# Nanobody mutations against hydrogenase assembly protein HypC

The nanobody covers a surface of HypC where strands and loops bring together phenylalanines, an isoleucine and a histidine, along with polar and charged side chains. Every effect reported here rests on how a structure prediction model rates the interface, so structures and outcomes are computed, not measured.

Target sequence: MCLGIPVKVVEIKGKQGIGDIGGVRREVDLRFLEDVKVGDYVILHAGFAIQKLNEEEAKETLSFLEKMNM

Starting nanobody: QVQLQESGGGLVQAGGSLRLSCAASGYLASIPVVAWYRQAPGKEREFVAAITDIGLTLYADSVKGRFTISRDNAKNTVYLQMNSLKPEDTAVYYCAALIYEDGEFIDYWGQGTQVTVSS

Predicted structure:
């Protein structure tokens, strides 16, 4: 499986931030990604953001989370 | 505690290739992210490439298409294949095991291996 946990970035401080999935807050490390902004979605693996989702990917992630009531 | 040992550095002409190895103590498959960084004299250490325990890879823009990171869990080793080398790739290359545990991000670093690319 190539995908990790999709989370919405809700805070950024330097190369660290806070992500949210279904109301659950998680620390995220953004060191591998550039130009991440609050409101962006990222794929989280073991605490590290490994991919930034584009608009289409984010819509797919949101649809999936909605079906899982997440 | 993770211990890492880099090898494979050396002197190479521009356009050449090198393969770096990062041997991990213990069980490499349990390390979620292994990354290569590099540091040239007078510059900050910069990200080069990373590979996750599920095989996903990431690359800095400056090395995409020229460098390939891979892992061999049976040998507890991560590799960095560096092709089409340029003088600006000259640096000490460090391997790092990157872990999030007990609410903290913890980085374990190797000692580094020198790569020198002559023009």
């Amino acid at each position: 499986m190539c995908l990790g946990i999709p989370v919405k970035v809700v805070e950024i401080k330097g190369k660290q931030g806070i992500g949210d999935i279904g109301g659950v807050r998680r620390e995220v490390d953004l060191r591998f990604l550039e130009d991440v902004k609050v409101g962006d979605y990222v794929i989280l693996h073991a605490g590290f953001a490994i991919q930034k989702l584009n608009e289409e990917e984010a819509k797919e992630t949101l649809s999936f989370l909605e079906k899982m009531n997440m | 505690q993770v211990q890492l040992q880099e090898s494979g550095g050396g002197l190479v002409q521009a356009g050449g290739s090198l393969r770096l190895s990062c041997a991990a103590s213990g069980y490499l498959a349990s390390i979620p992210v292994v990354a290569w960084y590099r540091q040239a004299p007078g510059k900050e250490r910069e990200f080069v490439a990373a590979i996750t325990d599920i095989g996903l890879t990431l690359y800095a823009d400056s090395v995409k298409g020229r460098f390939t990171i891979s892992r061999d869990n049976a040998k507890n080793t991560v590799y960095l294949q560096m092709n089409s080398l340029k003088p600006e790739d000259t640096a000490v290359y460090y391997c790092a095991a990157l872990i999030y545990e007990d609410g903290e991000f913890i980085d374990y670093w190797g000692q580094g291996t020198q790569v020198t690319v002559s023009s």

Residues are numbered sequentially along each chain, not by an antibody scheme. At the start, binder V33 in CDR1 and L98 in CDR3 rest against target F32 and F48. CDR2 covers target F32, H45 and I50, while CDR3 also reaches the stretch from target E27 to R31. Each candidate is made from the template, meaning the best design so far, and is compared with it.

## CDR2 at the histidine, CDR3 at the charged stretch

Candidate 1. What does D53Q do in CDR2?

Prediction: D53Q makes the nanobody much less likely to bind, by the model. The binder's aspartate hydrogen bonds to target H45, and glutamine is both longer and uncharged. Either difference could upset that pairing, but the model cannot place this candidate reliably, so the cause is an inference. The template keeps D53.

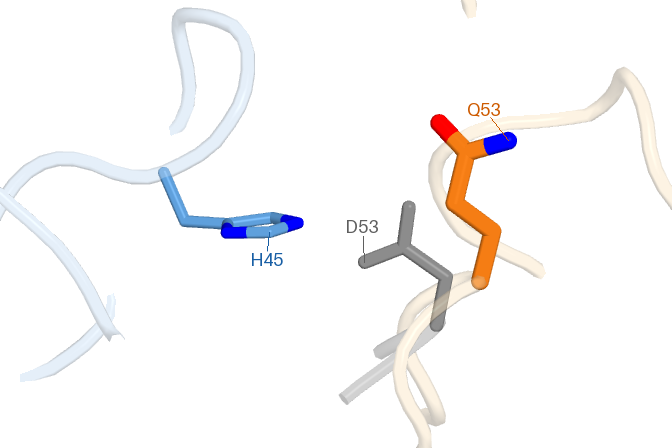
D53Q beside target H45, with the old side chain gray, the new one orange and the target's residues blue. In every panel, a dashed line is a polar contact in that particular model; the discussion ignores those that don't recur across predictions.

Candidate 2. How does F105R fare in CDR3?

Prediction: With F105R, predicted affinity is lower. The binder's phenylalanine lies against target E27, V28, D29, G47 and F48. Arginine might seem a match for the acidic residues, but no dependable bound structure emerges to show such a pairing. Its long, charged side chain may suit this partly nonpolar spot poorly, and it is not kept.

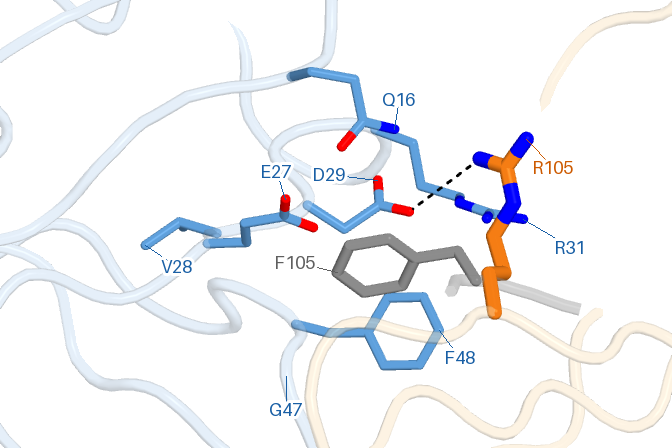
F105R with target Q16, E27, V28, D29, R31, G47 and F48.

Candidate 3. What follows from D53N, which turns the acid into an amide?

Prediction: D53N gives a poorer predicted binder, though the drop is smaller than with glutamine. Asparagine keeps roughly the size of aspartate but lacks its charge. Its contacts are uncertain, yet the comparison suggests that both charge and length matter to the hydrogen bond with target H45. The template is unchanged.

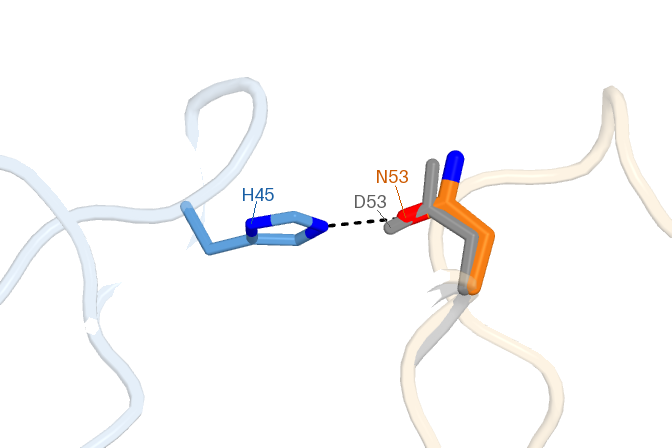
D53N beside target H45.

Candidate 4. What happens with F105L, an aliphatic side chain in place of the ring?

Prediction: F105L is predicted to be helpful. Leucine gives up the ring's broad contact and only grazes target R31 and F48. Binder Y100 moves its hydrogen bond and packing from target E27 to D29, binder T52 gains contact with target I50, and binder D107 loses its salt bridge to target R31.

The smaller side chain may let binder Y100 settle into a better position, which would make the benefit indirect. This candidate becomes the template.

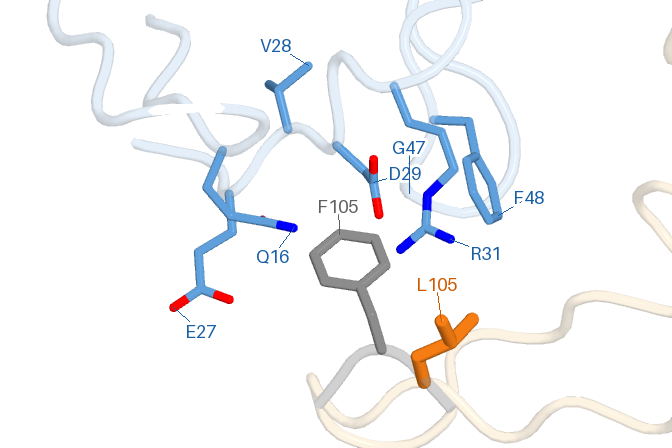
F105L with target Q16, E27, V28, D29, R31, G47 and F48.

## CDR1 and CDR3 around the target's phenylalanines

Candidate 5. What is the effect of I99Y in CDR3?

Prediction: I99Y leaves predicted affinity about the same. The isoleucine has no consistent contact with HypC, and tyrosine merely brushes target F48. Binder L105 now rests on target F48, and binder D61 gains a backbone hydrogen bond with target E34. These additions bring no clear benefit, so the template retains I99.

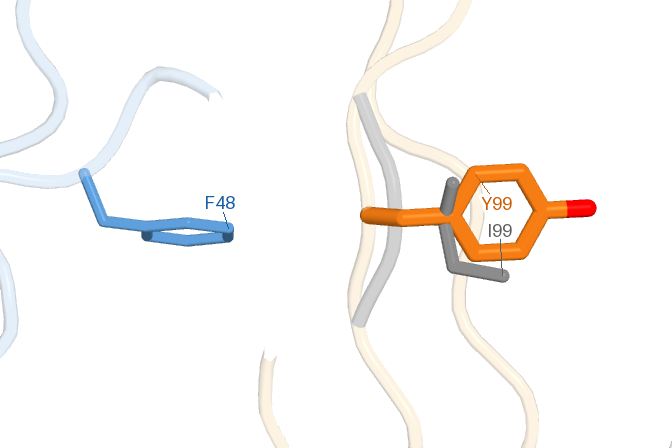
I99Y beside target F48.

Candidate 6. How does the interface respond to V33F in CDR1?

Prediction: V33F is predicted to be very harmful. The compact valine sits against target F32 and F48. Phenylalanine is also hydrophobic, but its broad, rigid ring probably cannot fit beside the target's rings. The model offers no trustworthy arrangement in which to check this, and valine stays.

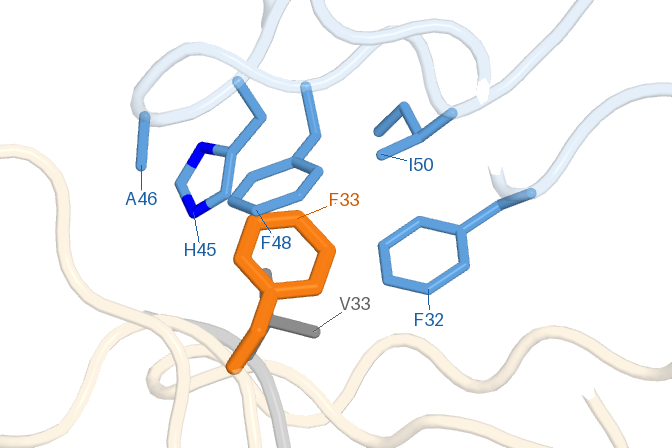
V33F with target F32, H45, A46, F48 and I50.

Candidate 7. What comes of Y100N in CDR3?

Prediction: Predicted affinity is far lower with Y100N. In the template, the tyrosine hydrogen bonds to target Q16 and D29 and lies against target D29, G47 and F48. Asparagine can form hydrogen bonds too, but is probably too short to span these partners. The complex is poorly defined, and the mutation is dropped.

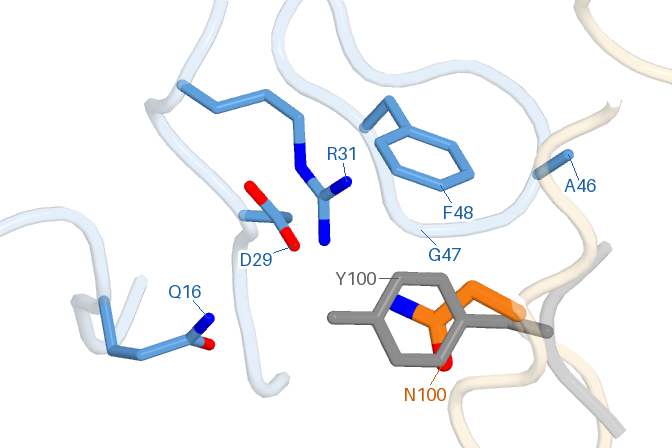
Y100N with target Q16, D29, R31, A46, G47 and F48.

Candidate 8. What does L98W do in the same loop?

Prediction: L98W yields a much poorer predicted binder. Leucine nestles against target F32 and F48, whereas the tryptophan variant has no convincing docked position. The large indole may crowd those rings and hold the surrounding surfaces apart. The template keeps leucine.

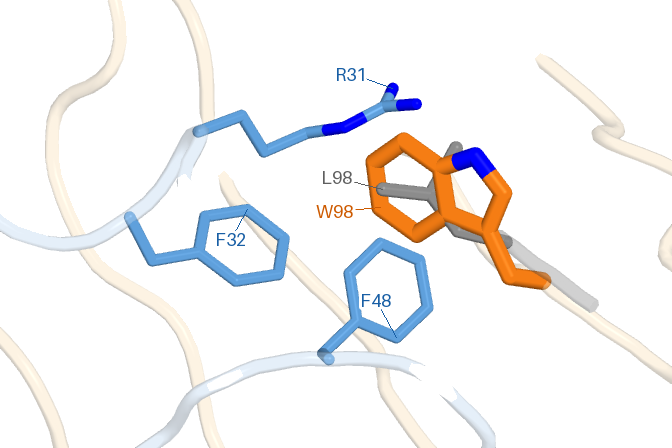
L98W with target R31, F32 and F48.

Candidate 9. How does L98A, which shortens that side chain, compare?

Prediction: The L98A candidate is far less likely to bind, by the model, and is set aside. Its structure is too uncertain to interpret, but a methyl group would hardly reach target F32 and F48 as leucine does. Taken with tryptophan, this suggests a space that must be filled without being overfilled.

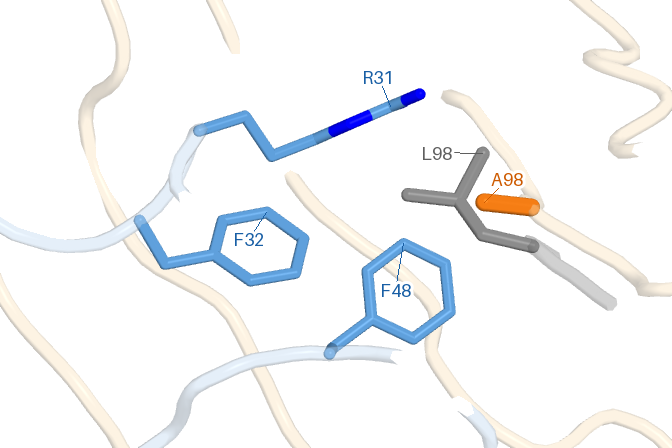
L98A with target R31, F32 and F48.

Candidate 10. What happens when Y100F removes the tyrosine's hydroxyl?

Prediction: Y100F lowers predicted affinity sharply. Phenylalanine keeps a ring that could cover target G47 and F48, but it cannot make the hydrogen bonds to target Q16 and D29. Although the new contacts are unresolved, so small a chemical change points to the hydroxyl as important. Tyrosine remains.

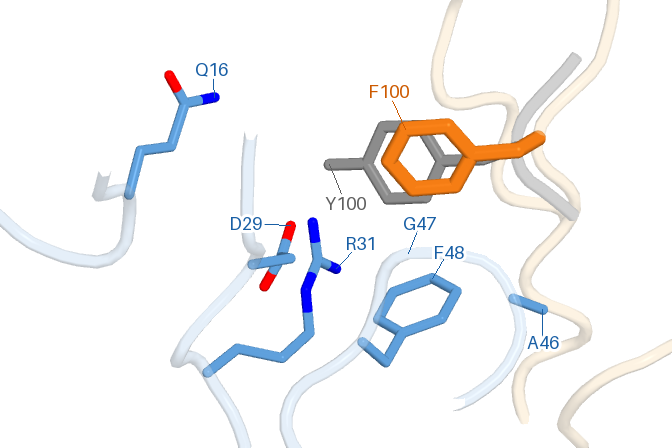
Y100F with target Q16, D29, R31, A46, G47 and F48.

Candidate 11. Where does Y100L leave the design?

Prediction: Y100L is predicted to be strongly harmful and is not carried forward. Leucine has neither the polar tip that meets target Q16 and D29 nor the flat ring that lies by target G47 and F48. The model settles on no clear binding mode, and hydrophobic character alone appears insufficient here.

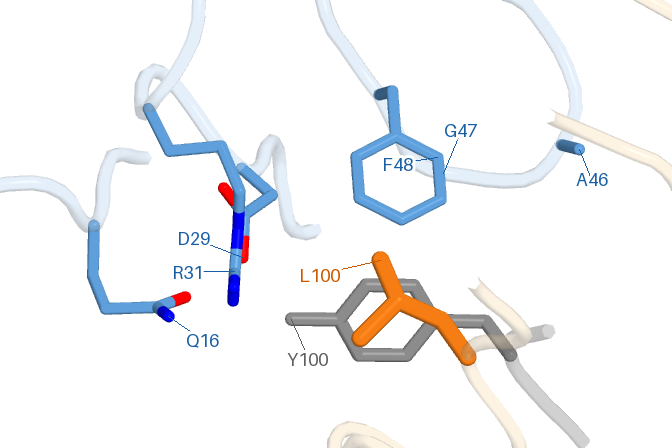
Y100L with target Q16, D29, R31, A46, G47 and F48.

Candidate 12. What is the result of L98Y?

Prediction: With L98Y, the nanobody is a far poorer predicted binder. Leucine's contacts with target F32 and F48 give way to a complex the model cannot define. As with tryptophan, a bulky ring seems the wrong shape for this space, even with aromatic partners on the target. The template stands.

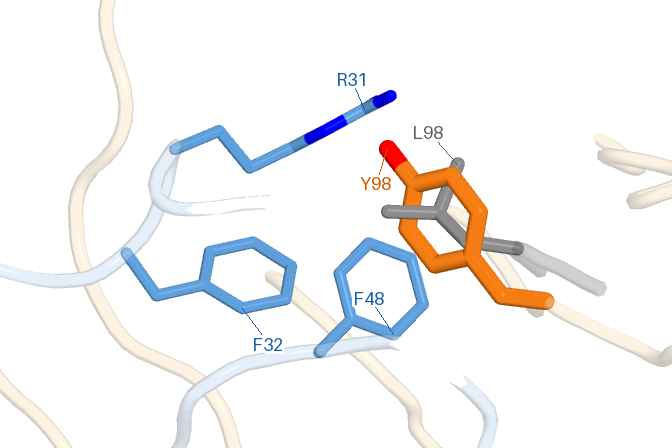
L98Y with target R31, F32 and F48.

## CDR2 and the other loops along the target's F48 to Q51 stretch

Candidate 13. What does L56Y change in CDR2?

Prediction: Predicted affinity is higher with L56Y. Leucine touches target I50, and tyrosine keeps that contact while extending to target Q51. Binder T52 meanwhile loses its contact with target I50. The longer, flatter side chain plausibly covers more of the strand, outweighing that loss. The template now carries F105L+L56Y.

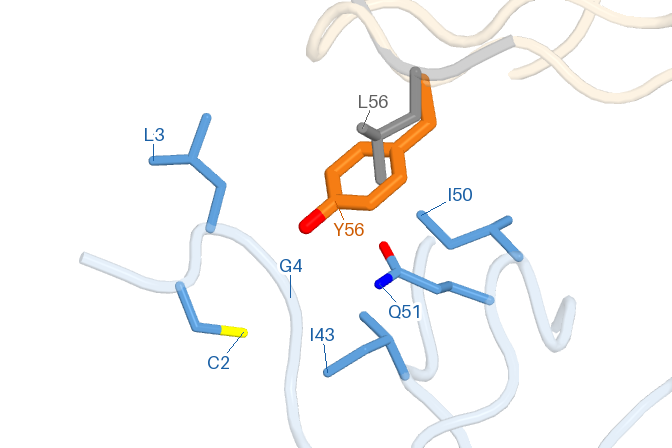
L56Y with target C2, L3, G4, I43, I50 and Q51.

Candidate 14. How does Y100A fare on this template?

Prediction: Y100A makes binding much less likely, by the model. Alanine holds no lasting contact with HypC, so this position loses the hydrogen bonds to target Q16 and D29 and the packing against target D29, G47 and F48. Binder L105 gains contact with target F48, apparently too little to compensate. Tyrosine is retained.

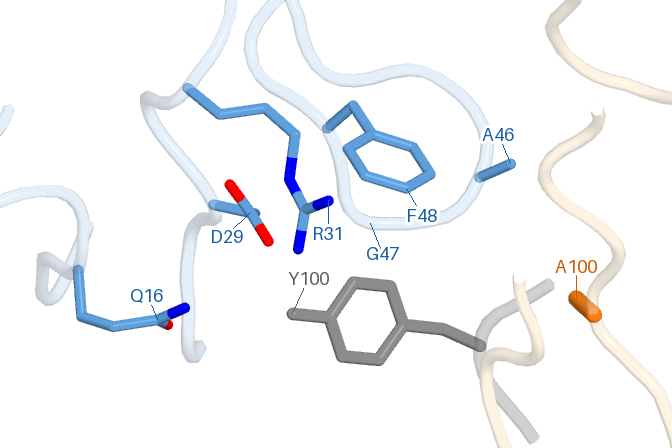
Y100A with target Q16, D29, R31, A46, G47 and F48.

Candidate 15. What follows from V33M in CDR1?

Prediction: V33M is predicted to be harmless, with no clear gain. Methionine meets target F32 and F48, as valine does. Binder A35 picks up contact with target F32 as binder L98 loses it, and binder Y56 reaches target L3. A flexible chain can probably adapt where the rigid phenylalanine cannot. The template keeps valine.

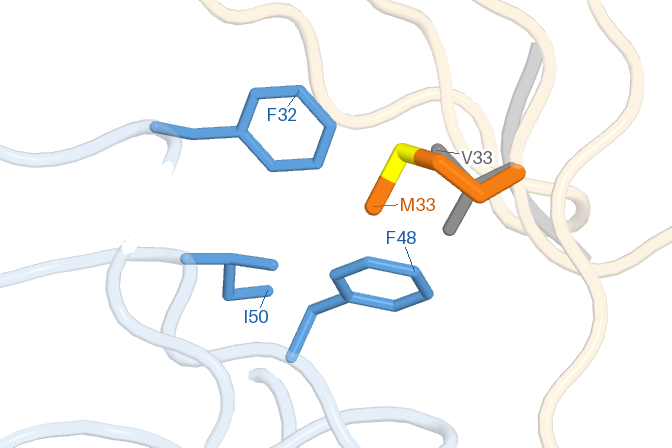
V33M with target F32, F48 and I50.

Candidate 16. What happens when L58S puts a small polar residue in CDR2?

Prediction: L58S gives a better predicted binder. Leucine leans on target F32 and I50, while serine hydrogen bonds to the backbone of both and still touches target I50. Elsewhere, binder A35 gains contact with target F32, binder T52 with target I50, and binder I54 with target C2.

Even hydrophobic residues have polar backbone groups. A short side chain with a hydroxyl can engage them, and here it may also let its neighbours approach more closely. The template becomes F105L+L56Y+L58S.

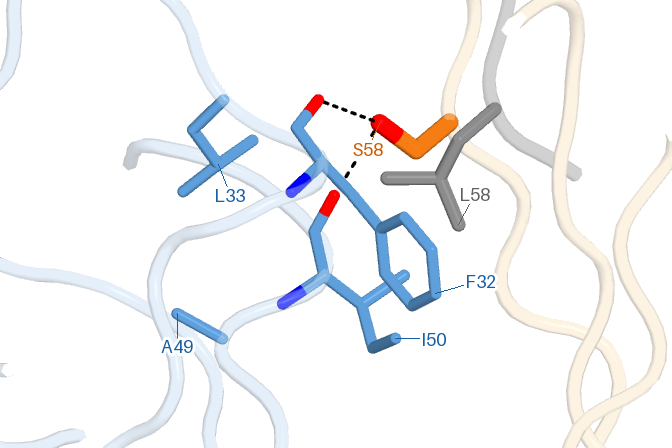
L58S with target F32, L33, A49 and I50.

## The histidine and target F48

Candidate 17. What does D53Q do with binder Y56 and S58 now in its loop?

Prediction: D53Q again leaves predicted affinity much lower. This time the glutamine can be placed, and it makes only glancing contact with target H45, where aspartate forms a hydrogen bond. That supports the inference that the short acid suits this histidine. Aspartate stays.

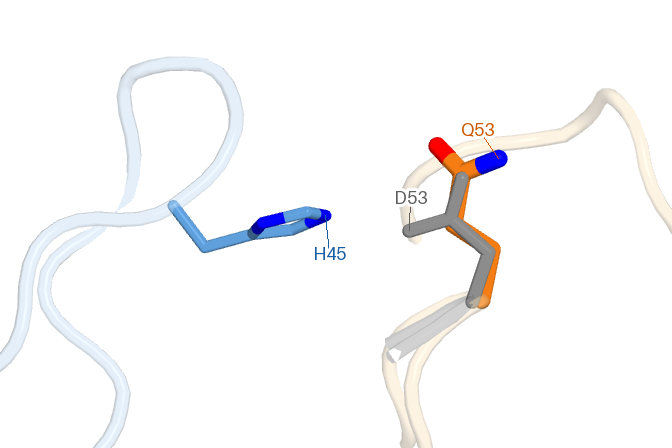
D53Q next to target H45.

Candidate 18. How does I99Y behave on the current template?

Prediction: The I99Y candidate is about as likely to bind as the template, by the model. Isoleucine has no stable target partner, tyrosine skims target F48, and binder L105 again gains contact with that ring. The position seems peripheral in both settings, and the mutation is not adopted.

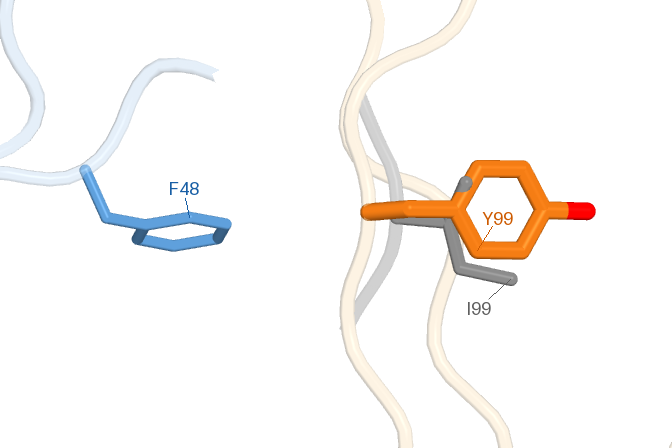
I99Y next to target F48.

## The whole interface

The best design overall is candidate 16, carrying F105L+L56Y+L58S. It is a far better predicted binder than the start, and its interface is modelled with moderate confidence.

Final sequence: QVQLQESGGGLVQAGGSLRLSCAASGYLASIPVVAWYRQAPGKEREFVAAITDIGYTSYADSVKGRFTISRDNAKNTVYLQMNSLKPEDTAVYYCAALIYEDGELIDYWGQGTQVTVSS

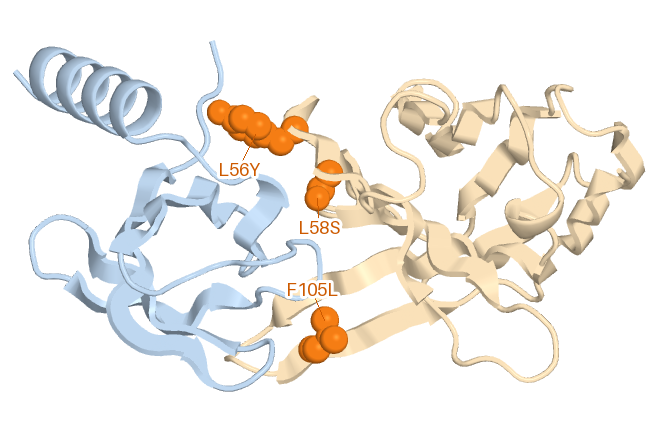
The final complex, with HypC pale blue, the nanobody pale orange and the side chains that differ from the start as orange spheres.

The predictions favor well-fitted nonpolar side chains over target F32 and F48. That means leucine at binder position 98 and valine, or equally methionine, at 33, with binder A35, F47 and A50 also surrounding target F32. They also favor specific polar partners: aspartate at binder position 53 for target H45, and tyrosine at binder position 100, whose hydroxyl can reach target Q16 and D29 while its ring covers target G47 and F48.

Around target I50, the model prefers serine at binder position 58 for backbone hydrogen bonds and tyrosine at 56 for wider coverage. In the final complex, that tyrosine lies against target G4, I43 and I50 and hydrogen bonds to the backbone of target G4. At binder position 105, leucine is preferred to phenylalanine despite making little direct contact, while position 99 accepts isoleucine or tyrosine.

In the binder, the predictions argue against aromatic bulk at 33 or 98, alanine at 98, an amide at 53, arginine at 105, and giving up the tyrosine at 100, even just its hydroxyl.